A Helical Minibinder Against a Myroides Acetyltransferase

The starting design is a 73-residue minibinder whose three helices lie against an acetyltransferase from Myroides, mostly on loops rich in nonpolar side chains.

Target sequence: MLVVGAGGFAKELLQVLEFNNEYKNIVFFDNVNEHNLVIGNKYTVLKNDEQCEEYFRNSDYSFSLGIGNGVIRHKLSSKFALMNGILISIISKKAEIGNHVEIGEGATILAGAIISNSAKIGRGLLMYYNAIITHDCEIGDFVELSPGATILGRVKIGDFTHVGANATVLPDIVIGNNTIIAAGAVVTKNVPDNCVAIGIPAKIIKKE

Starting design: SESEEERRDYEELRRLAEELYEKHRERIEEFFRENPKGDLKSYAEFYAELKRDDPLGKRIMEILERMKRRALR

A model of the two together, with the target as the first chain:
């Protein structure tokens, strides 16, 4: 399986890959750091597209996202899909997924994360350690939930939105696209697209 | 509604959060004027400090922890 990215987040993902222990022929890709030829003292880092295409032909077409930024995750998912790559999810065996949950391709779900009953989630989700999505939530594409972020019941979150560490979103709230909820915020009212919301209660600051 | 207890926690949390903001309005607004560019780490540290300085912060955290535990049951 090809991991796209070989930086700090890719090392977090490697911990999940090794703990789950169900992936074969793991290689990484990083065309930014010219000197990073090995990760974790044993995993080869591919440096260009031709090497990735050769890997796909000789091993398998599965790839995962080893980058944390949602916009970059989206771009890389599209790039490697054009090489006939198949985007897969990496879900920690220490995560809990409830009944009737729908999760799009390319999710990355770290240890202690919980997704409760009937959540519907788009592509490219990133859930860090102990992040929580509760019942009947609707989560867009390439959403990032930082460590301990808590999304309460029937919440809706738009595409490319980031919920900061230990932030809490109260039930029935709607958060738009491309929005940032600061760490530790308590979101008590809807938040529009293209905003940053901060504090307790979360207040919108102008961002554009 | 899932339960009456959940609804009461939700309503109380909204009230306490707004009370905390109103009580510290000047301090919060001054901080935003001094930090207009969204240095999210500084904002998080400021609010962590604000919560520790006020008993309302402790009460808010108690309700948040209860809501989280209920969600995890």
């Amino acid at each position: 399986m090809l991991v796209v990215g070989a930086g700090g987040f890719a090392k977090e993902l490697l911990q999940v890959l090794e703990f789950n222990n169900e992936y074969k022929n793991i290689v990484f890709f990083d065309n930014v750091n010219e000197h990073n030829l090995v990760i974790g003292n044993k995993y080869t880092v591919l440096k260009n597209d031709e090497q990735c295409e050769e890997y796909f032909r000789n091993s398998d077409y599965s790839f995962s996202l080893g980058i944390g930024n949602g916009v970059i995750r989206h771009k890389l998912s599209s790039k490697f899909a054009l090489m006939n790559g198949i985007l897969i999810s990496i879900i920690s065996k220490k995560a809990e997924i409830g009944n009737h949950v729908e999760i799009g391709e390319g999710a990355t779900i770290l240890a202690g994360a919980i997704i409760s009953n009937s959540a519907k989630i788009g592509r490219g989700l990133l859930m860090y350690y102990n992040a929580i999505i509760t019942h009947d939530c609707e989560i867009g594409d390439f959403v990032e939930l930082s460590p301990g972020a808590t999304i309460l019941g029937r919440v809706k979150i738009g595409d490319f939105t980031h919920v900061g560490a230990n932030a809490t979103v109260l039930p029935d709230i709607v958060i738009g696209n491309n929005t940032i909820i600061a760490a530790g915020a308590v979101v008590t009212k809807n938040v529009p697209d293209n905003c940053v919301a901060i504090g307790i209660p979360a207040k919108i600051i102008k961002k554009e | 509604s899932e339960s009456e207890e959940e609804r009461r926690d939700y309503e109380e949390l909204r009230r306490l959060a707004e009370e905390l903001y109103e009580k510290h309005r000047e301090r919060i607004e001054e901080f935003f004027r001094e930090n207009p560019k969204g240095d999210l780490k500084s904002y998080a540290e400021f609010y962590a400090e604000l919560k520790r300085d006020d008993p309302l912060g402790k009460r808010i955290m108690e309700i948040l922890e209860r809501m989280k535990r209920r969600a995890l049951r």

Helix 1 crosses the target's L170, V186, I200, P201 and K203. Helix 2 rests on a strand surface around I198 and I205, and helix 3 reaches from I200 over to I132 and I114. All structures here are computed, and every effect on binding is a prediction drawn from them, not a measurement.

The first design combines Y10F and A17I. The binder's Y10 rests on the target's L170, and A17 on I200 and P201. The variant's engagement with the target likely fades. F10 keeps L170 and I17 adds V186, but the binder's R14, E18 and L20 lose their contacts. A branched side chain at 17 may prop helix 1 away from the surface.

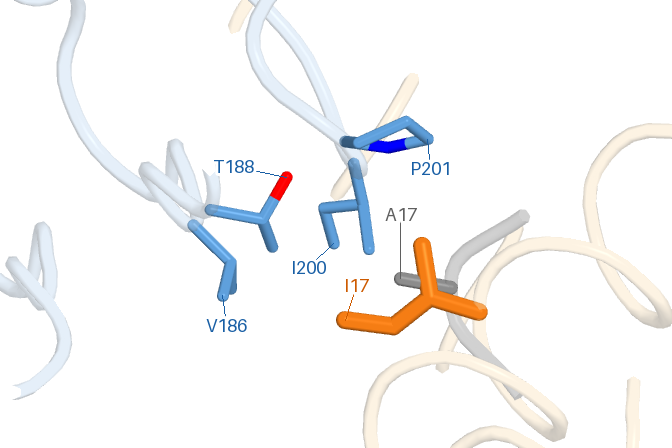
A17I is shown near the target's V186, T188, I200 and P201, with the old side chain gray, the new one orange and target residues blue. Each close-up shows one of several predicted models, with close polar atoms joined by dashes; the text goes by what most predictions agree on, which may be fewer bonds.

E18L and K68Q replace a glutamate salt-bridged to the target's K203 and a lysine lying against the target's I132. When the pair is modeled, the complex is strongly destabilized. No reliable binding arrangement emerges, so the contacts cannot show whether removing the acid or shortening the lysine matters more.

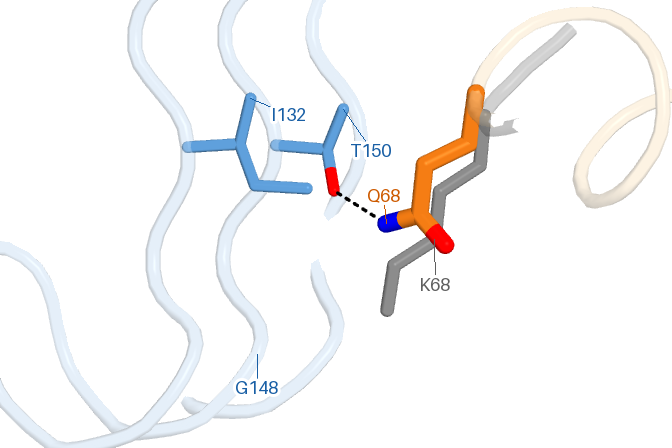
K68Q is shown near the target's I132, G148 and T150.

K68Y and L72E alter the end of helix 3, where both original residues touch the target's I132 and L72 also meets I114. Predicted affinity declines sharply. The binder again finds no convincing placement. A carboxylate is a poor partner for isoleucines, which could explain this, though the bulky tyrosine may contribute.

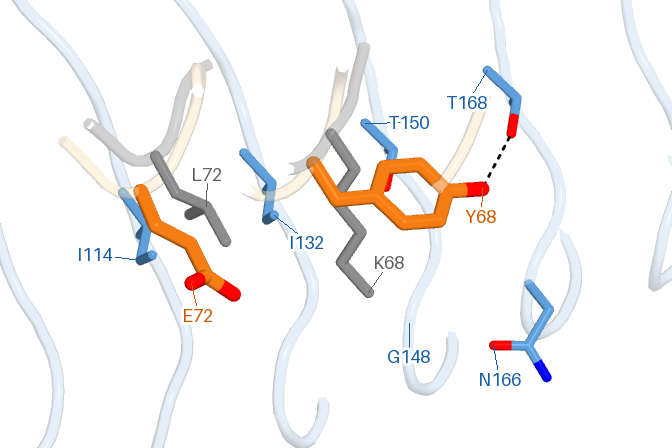
K68Y and L72E are shown with the target's I114, I132, G148, T150, N166 and T168.

R14W and Y43W replace an arginine lying on the target's T188 and a tyrosine spanning its I198 and I205. Engagement likely fades a great deal. W14 only grazes T188 and K189, while W43 keeps I198 but loses I205. The broad, rigid indole rings seem to fit less well than the side chains they replace.

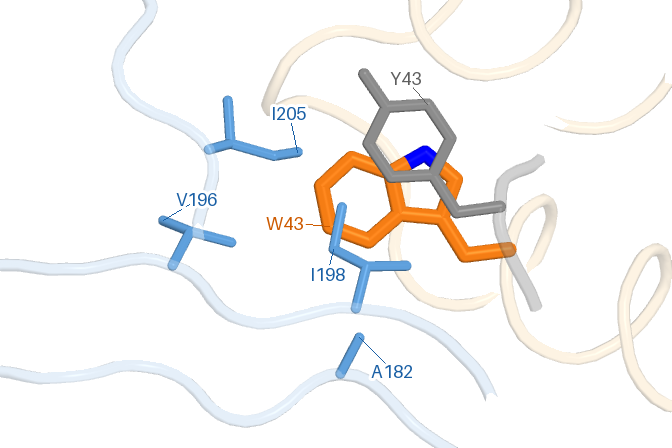
Y43W is shown with the target's A182, V196, I198 and I205.

The next design pairs E18Q, at the salt bridge to the target's K203, with Y47W, where tyrosine covers the target's I198 and G199. The modeled complex is greatly destabilized. Q18 merely brushes P201, and W47 extends to I200. The lost charge or the extra bulk could be responsible.

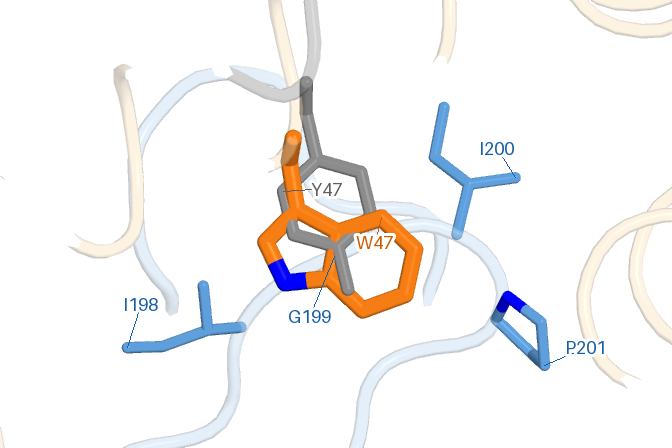
Y47W is shown with the target's I198, G199, I200 and P201.

L20F enlarges a residue touching the target's I200, and K41D reverses a charge with no lasting target contact. Predicted affinity improves, and both changes enter the working design. F20 stays on I200, plausibly covering it more fully, though its effect cannot be separated from that of D41. The binder's F32 now meets K203, R14 reaches L170, and Y10 moves from L170 to L152. The E18 salt bridge disappears, so it is apparently dispensable.

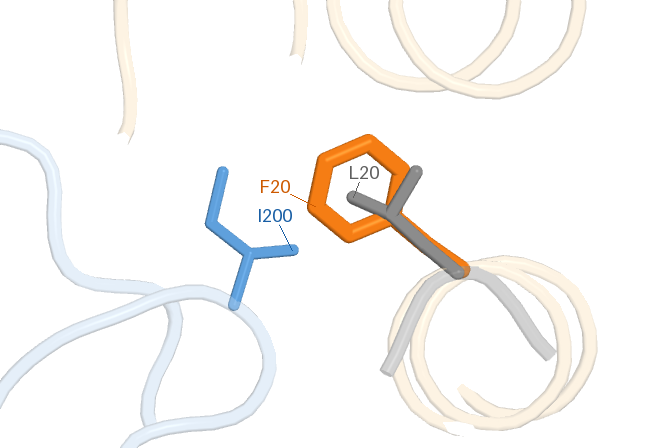
L20F is shown beside the target's I200.

S1G alters the binder's first residue, which is free of the target, and Y47I replaces the ring now lying on the target's G199. Engagement likely weakens. I47 touches G199 and I200, but the binder's L13 loses V186, and R14 approaches the like-charged K189. A flat ring may suit the exposed backbone of a glycine better than a branched chain does.

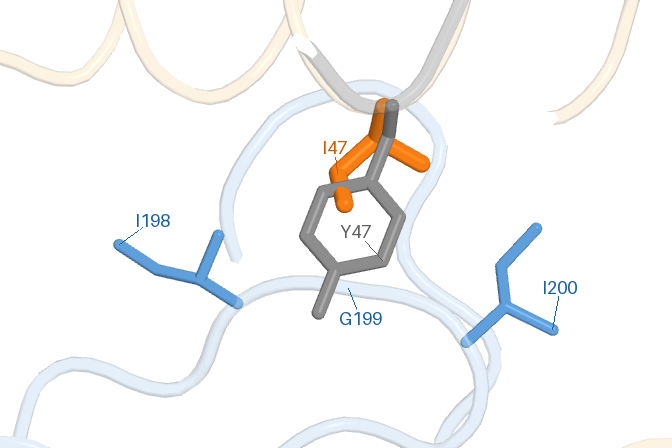
Y47I is shown with the target's I198, G199 and I200.

Y10W and A17M enlarge residues that touch the target's L152 and P171, and its P201, respectively. In the model, the complex is destabilized. W10 meets L170, P171 and T188, M17 spreads over V186, T188, I200 and P201, and the binder shifts, taking L13 off V186. As with isoleucine, extra bulk at 17 may gain local contact at the expense of the overall fit.

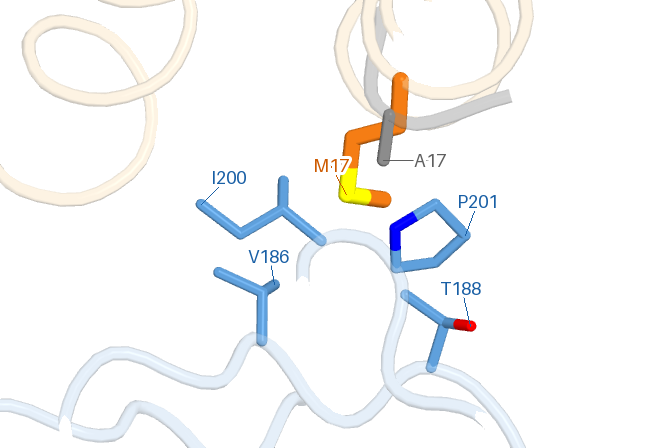
A17M is shown with the target's V186, T188, I200 and P201.

S1N changes the free first residue, while Y21I replaces a tyrosine against the target's P201 and K203. Computed affinity declines. I21 keeps both neighbors, but the binder's Y10 trades L152 and P171 for L170, and L13 leaves V186. Isoleucine offers the lysine no polar partner, which may matter, although the contacts give no clear explanation.

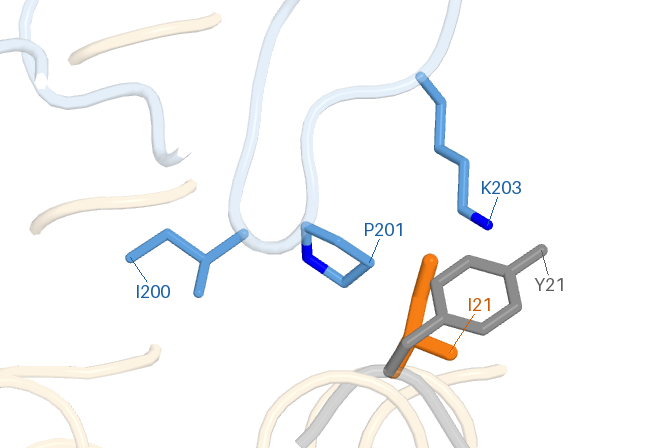
Y21I is shown with the target's I200, P201 and K203.

Y47I returns, replacing the ring on the target's G199, this time with P55E at a helix 3 position without steady target contact. Engagement likely fades. I47 touches I200 instead of G199, and the binder's L13 again loses V186. A similar result with a different accompanying change points toward the loss of tyrosine as the cause.

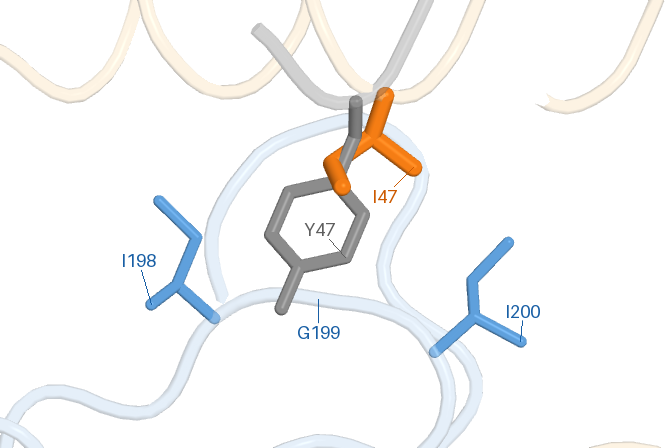
Y47I is shown against the target's I198, G199 and I200.

K37E changes a loop residue that makes no steady target contact, and Y47R puts arginine in place of the tyrosine on the target's G199. The modeled complex is severely destabilized. It has no dependable arrangement to inspect, but a flexible, charged side chain seems ill suited to the nonpolar stretch from I198 to I200.

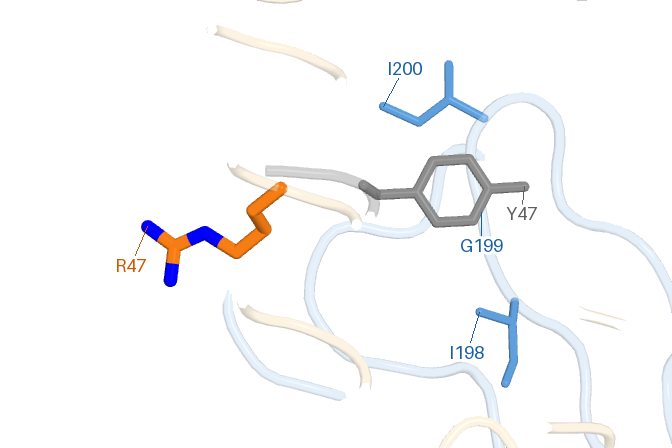
Y47R, laid onto the earlier design's pose, is shown with the target's I198, G199 and I200.

A17G and F20L shrink the residues touching the target's P201 and I200, respectively. Predicted affinity falls steeply. G17 only skims I200 and P201, and L20 holds no steady contact. Both changes remove nonpolar surface from the same patch, and glycine also tends to loosen a helix.

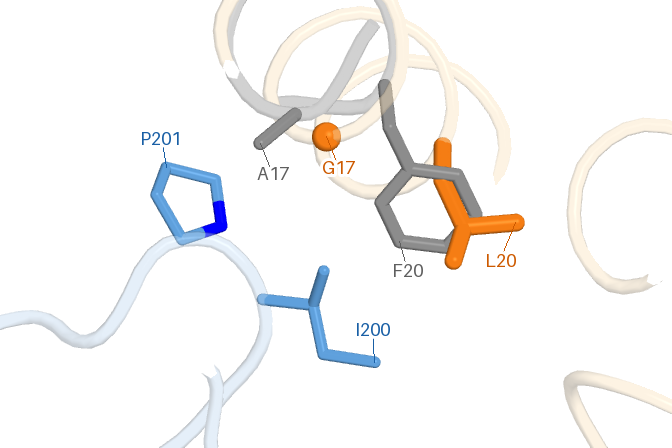
A17G and F20L are shown with the target's I200 and P201.

E11A removes a charge with no lasting target contact, and L13V shortens a residue spanning the target's L170 and V186. Engagement likely intensifies, and both changes join the working design. V13 retains only L170, so contact with V186 is evidently not essential here. The binder shifts, with its E6 forming a salt bridge to R154 and touching P171, and Y10 returning to L170. The smaller valine may let helix 1 settle differently, while alanine favors helix formation. Similar E6 contacts appear in designs predicted to be weaker, so they alone do not explain the gain.

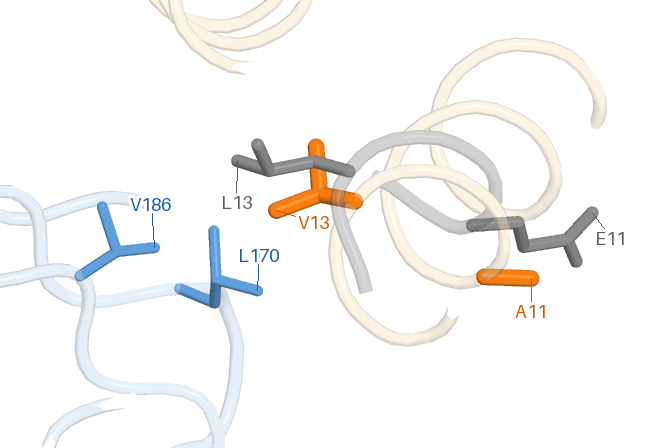
L13V and E11A are shown with the target's L170 and V186.

F20Y adds a hydroxyl to the ring on the target's I200, and L72I reshapes the side chain on its I114 and I132. When these are modeled, the complex is destabilized. Both residues keep their partners, but the binder's E2 replaces E6 at R154 and comes near the like-charged D172, while K51 leaves I200. These nonpolar sites may be sensitive to small differences in polarity and shape.

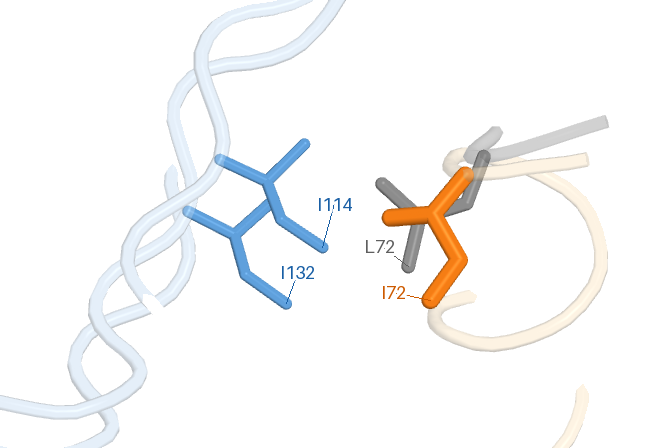
L72I is shown with the target's I114 and I132.

Y10T and Y21D replace tyrosines, one on the target's L170 and P171 and the other on its K203. Predicted affinity improves, and both changes are kept. T10 makes only glancing contact with L170 and P171, whereas D21 touches P201 and forms a salt bridge with K203. The binder's R14 gains a hydrogen bond to the backbone of T188. Aspartate offers the charge pairing that isoleucine could not, though reduced bulk at 10 may also help.

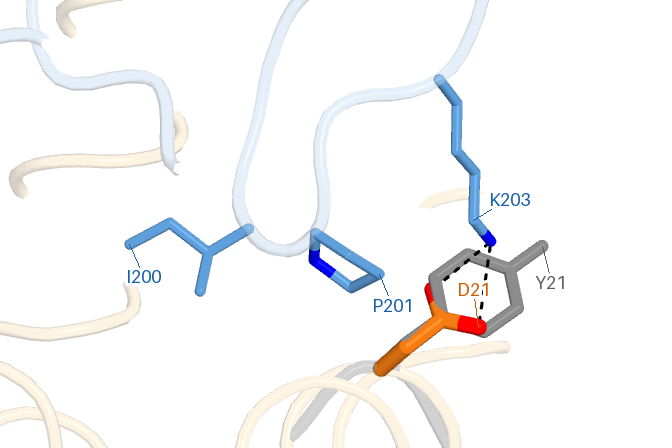
Y21D is shown with the target's I200, P201 and K203.

This last design is the best overall, carrying Y10T, E11A, L13V, L20F, Y21D and K41D. It is predicted to bind far better than the starting design, with a confidently modeled interface.

Final design: SESEEERRDTAEVRRLAEEFDEKHRERIEEFFRENPKGDLDSYAEFYAELKRDDPLGKRIMEILERMKRRALR

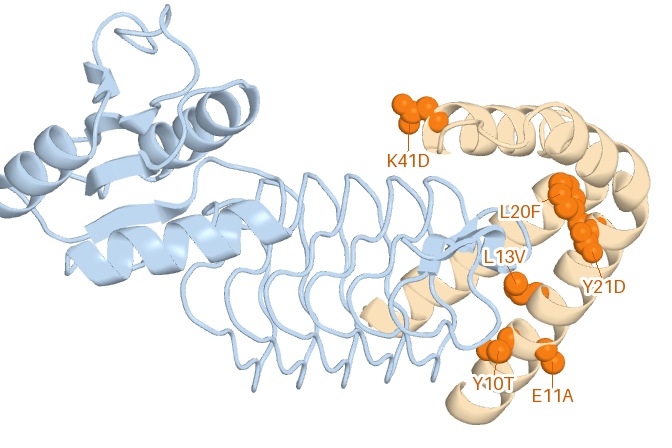
The whole final complex is shown with the target pale blue, the binder pale orange and side chains that differ from the start as orange spheres.

For this target, the predictions favor close nonpolar packing with a few polar partners at its edges. Helix 1 does best with compact side chains at 10 and 13 near the target's L170, alanine at 17 against I200 and P201, and phenylalanine at 20 on I200. Around these, the binder's E6 pairs with R154, R14 bonds to the T188 backbone, and D21 pairs with K203. The binder's F32, Y43 and Y47 supply aromatic cover for the target's I198, G199 and I205. On helix 3, L64 and M67 cover the region around V186 and L170, while K68 and L72 lie against I132.

The predictions disfavor designs with larger residues or glycine at 17, substitutes for tyrosine at 47, tryptophan at the interface positions tried, or replacements at 18, 68 and 72. Because the changes come in pairs, these preferences are inferences, best supported where they recur, as at 17 and 47. A side chain that touches more of the target is not necessarily an improvement, and what the models appear to reward is one that lets the rest of the binder sit well.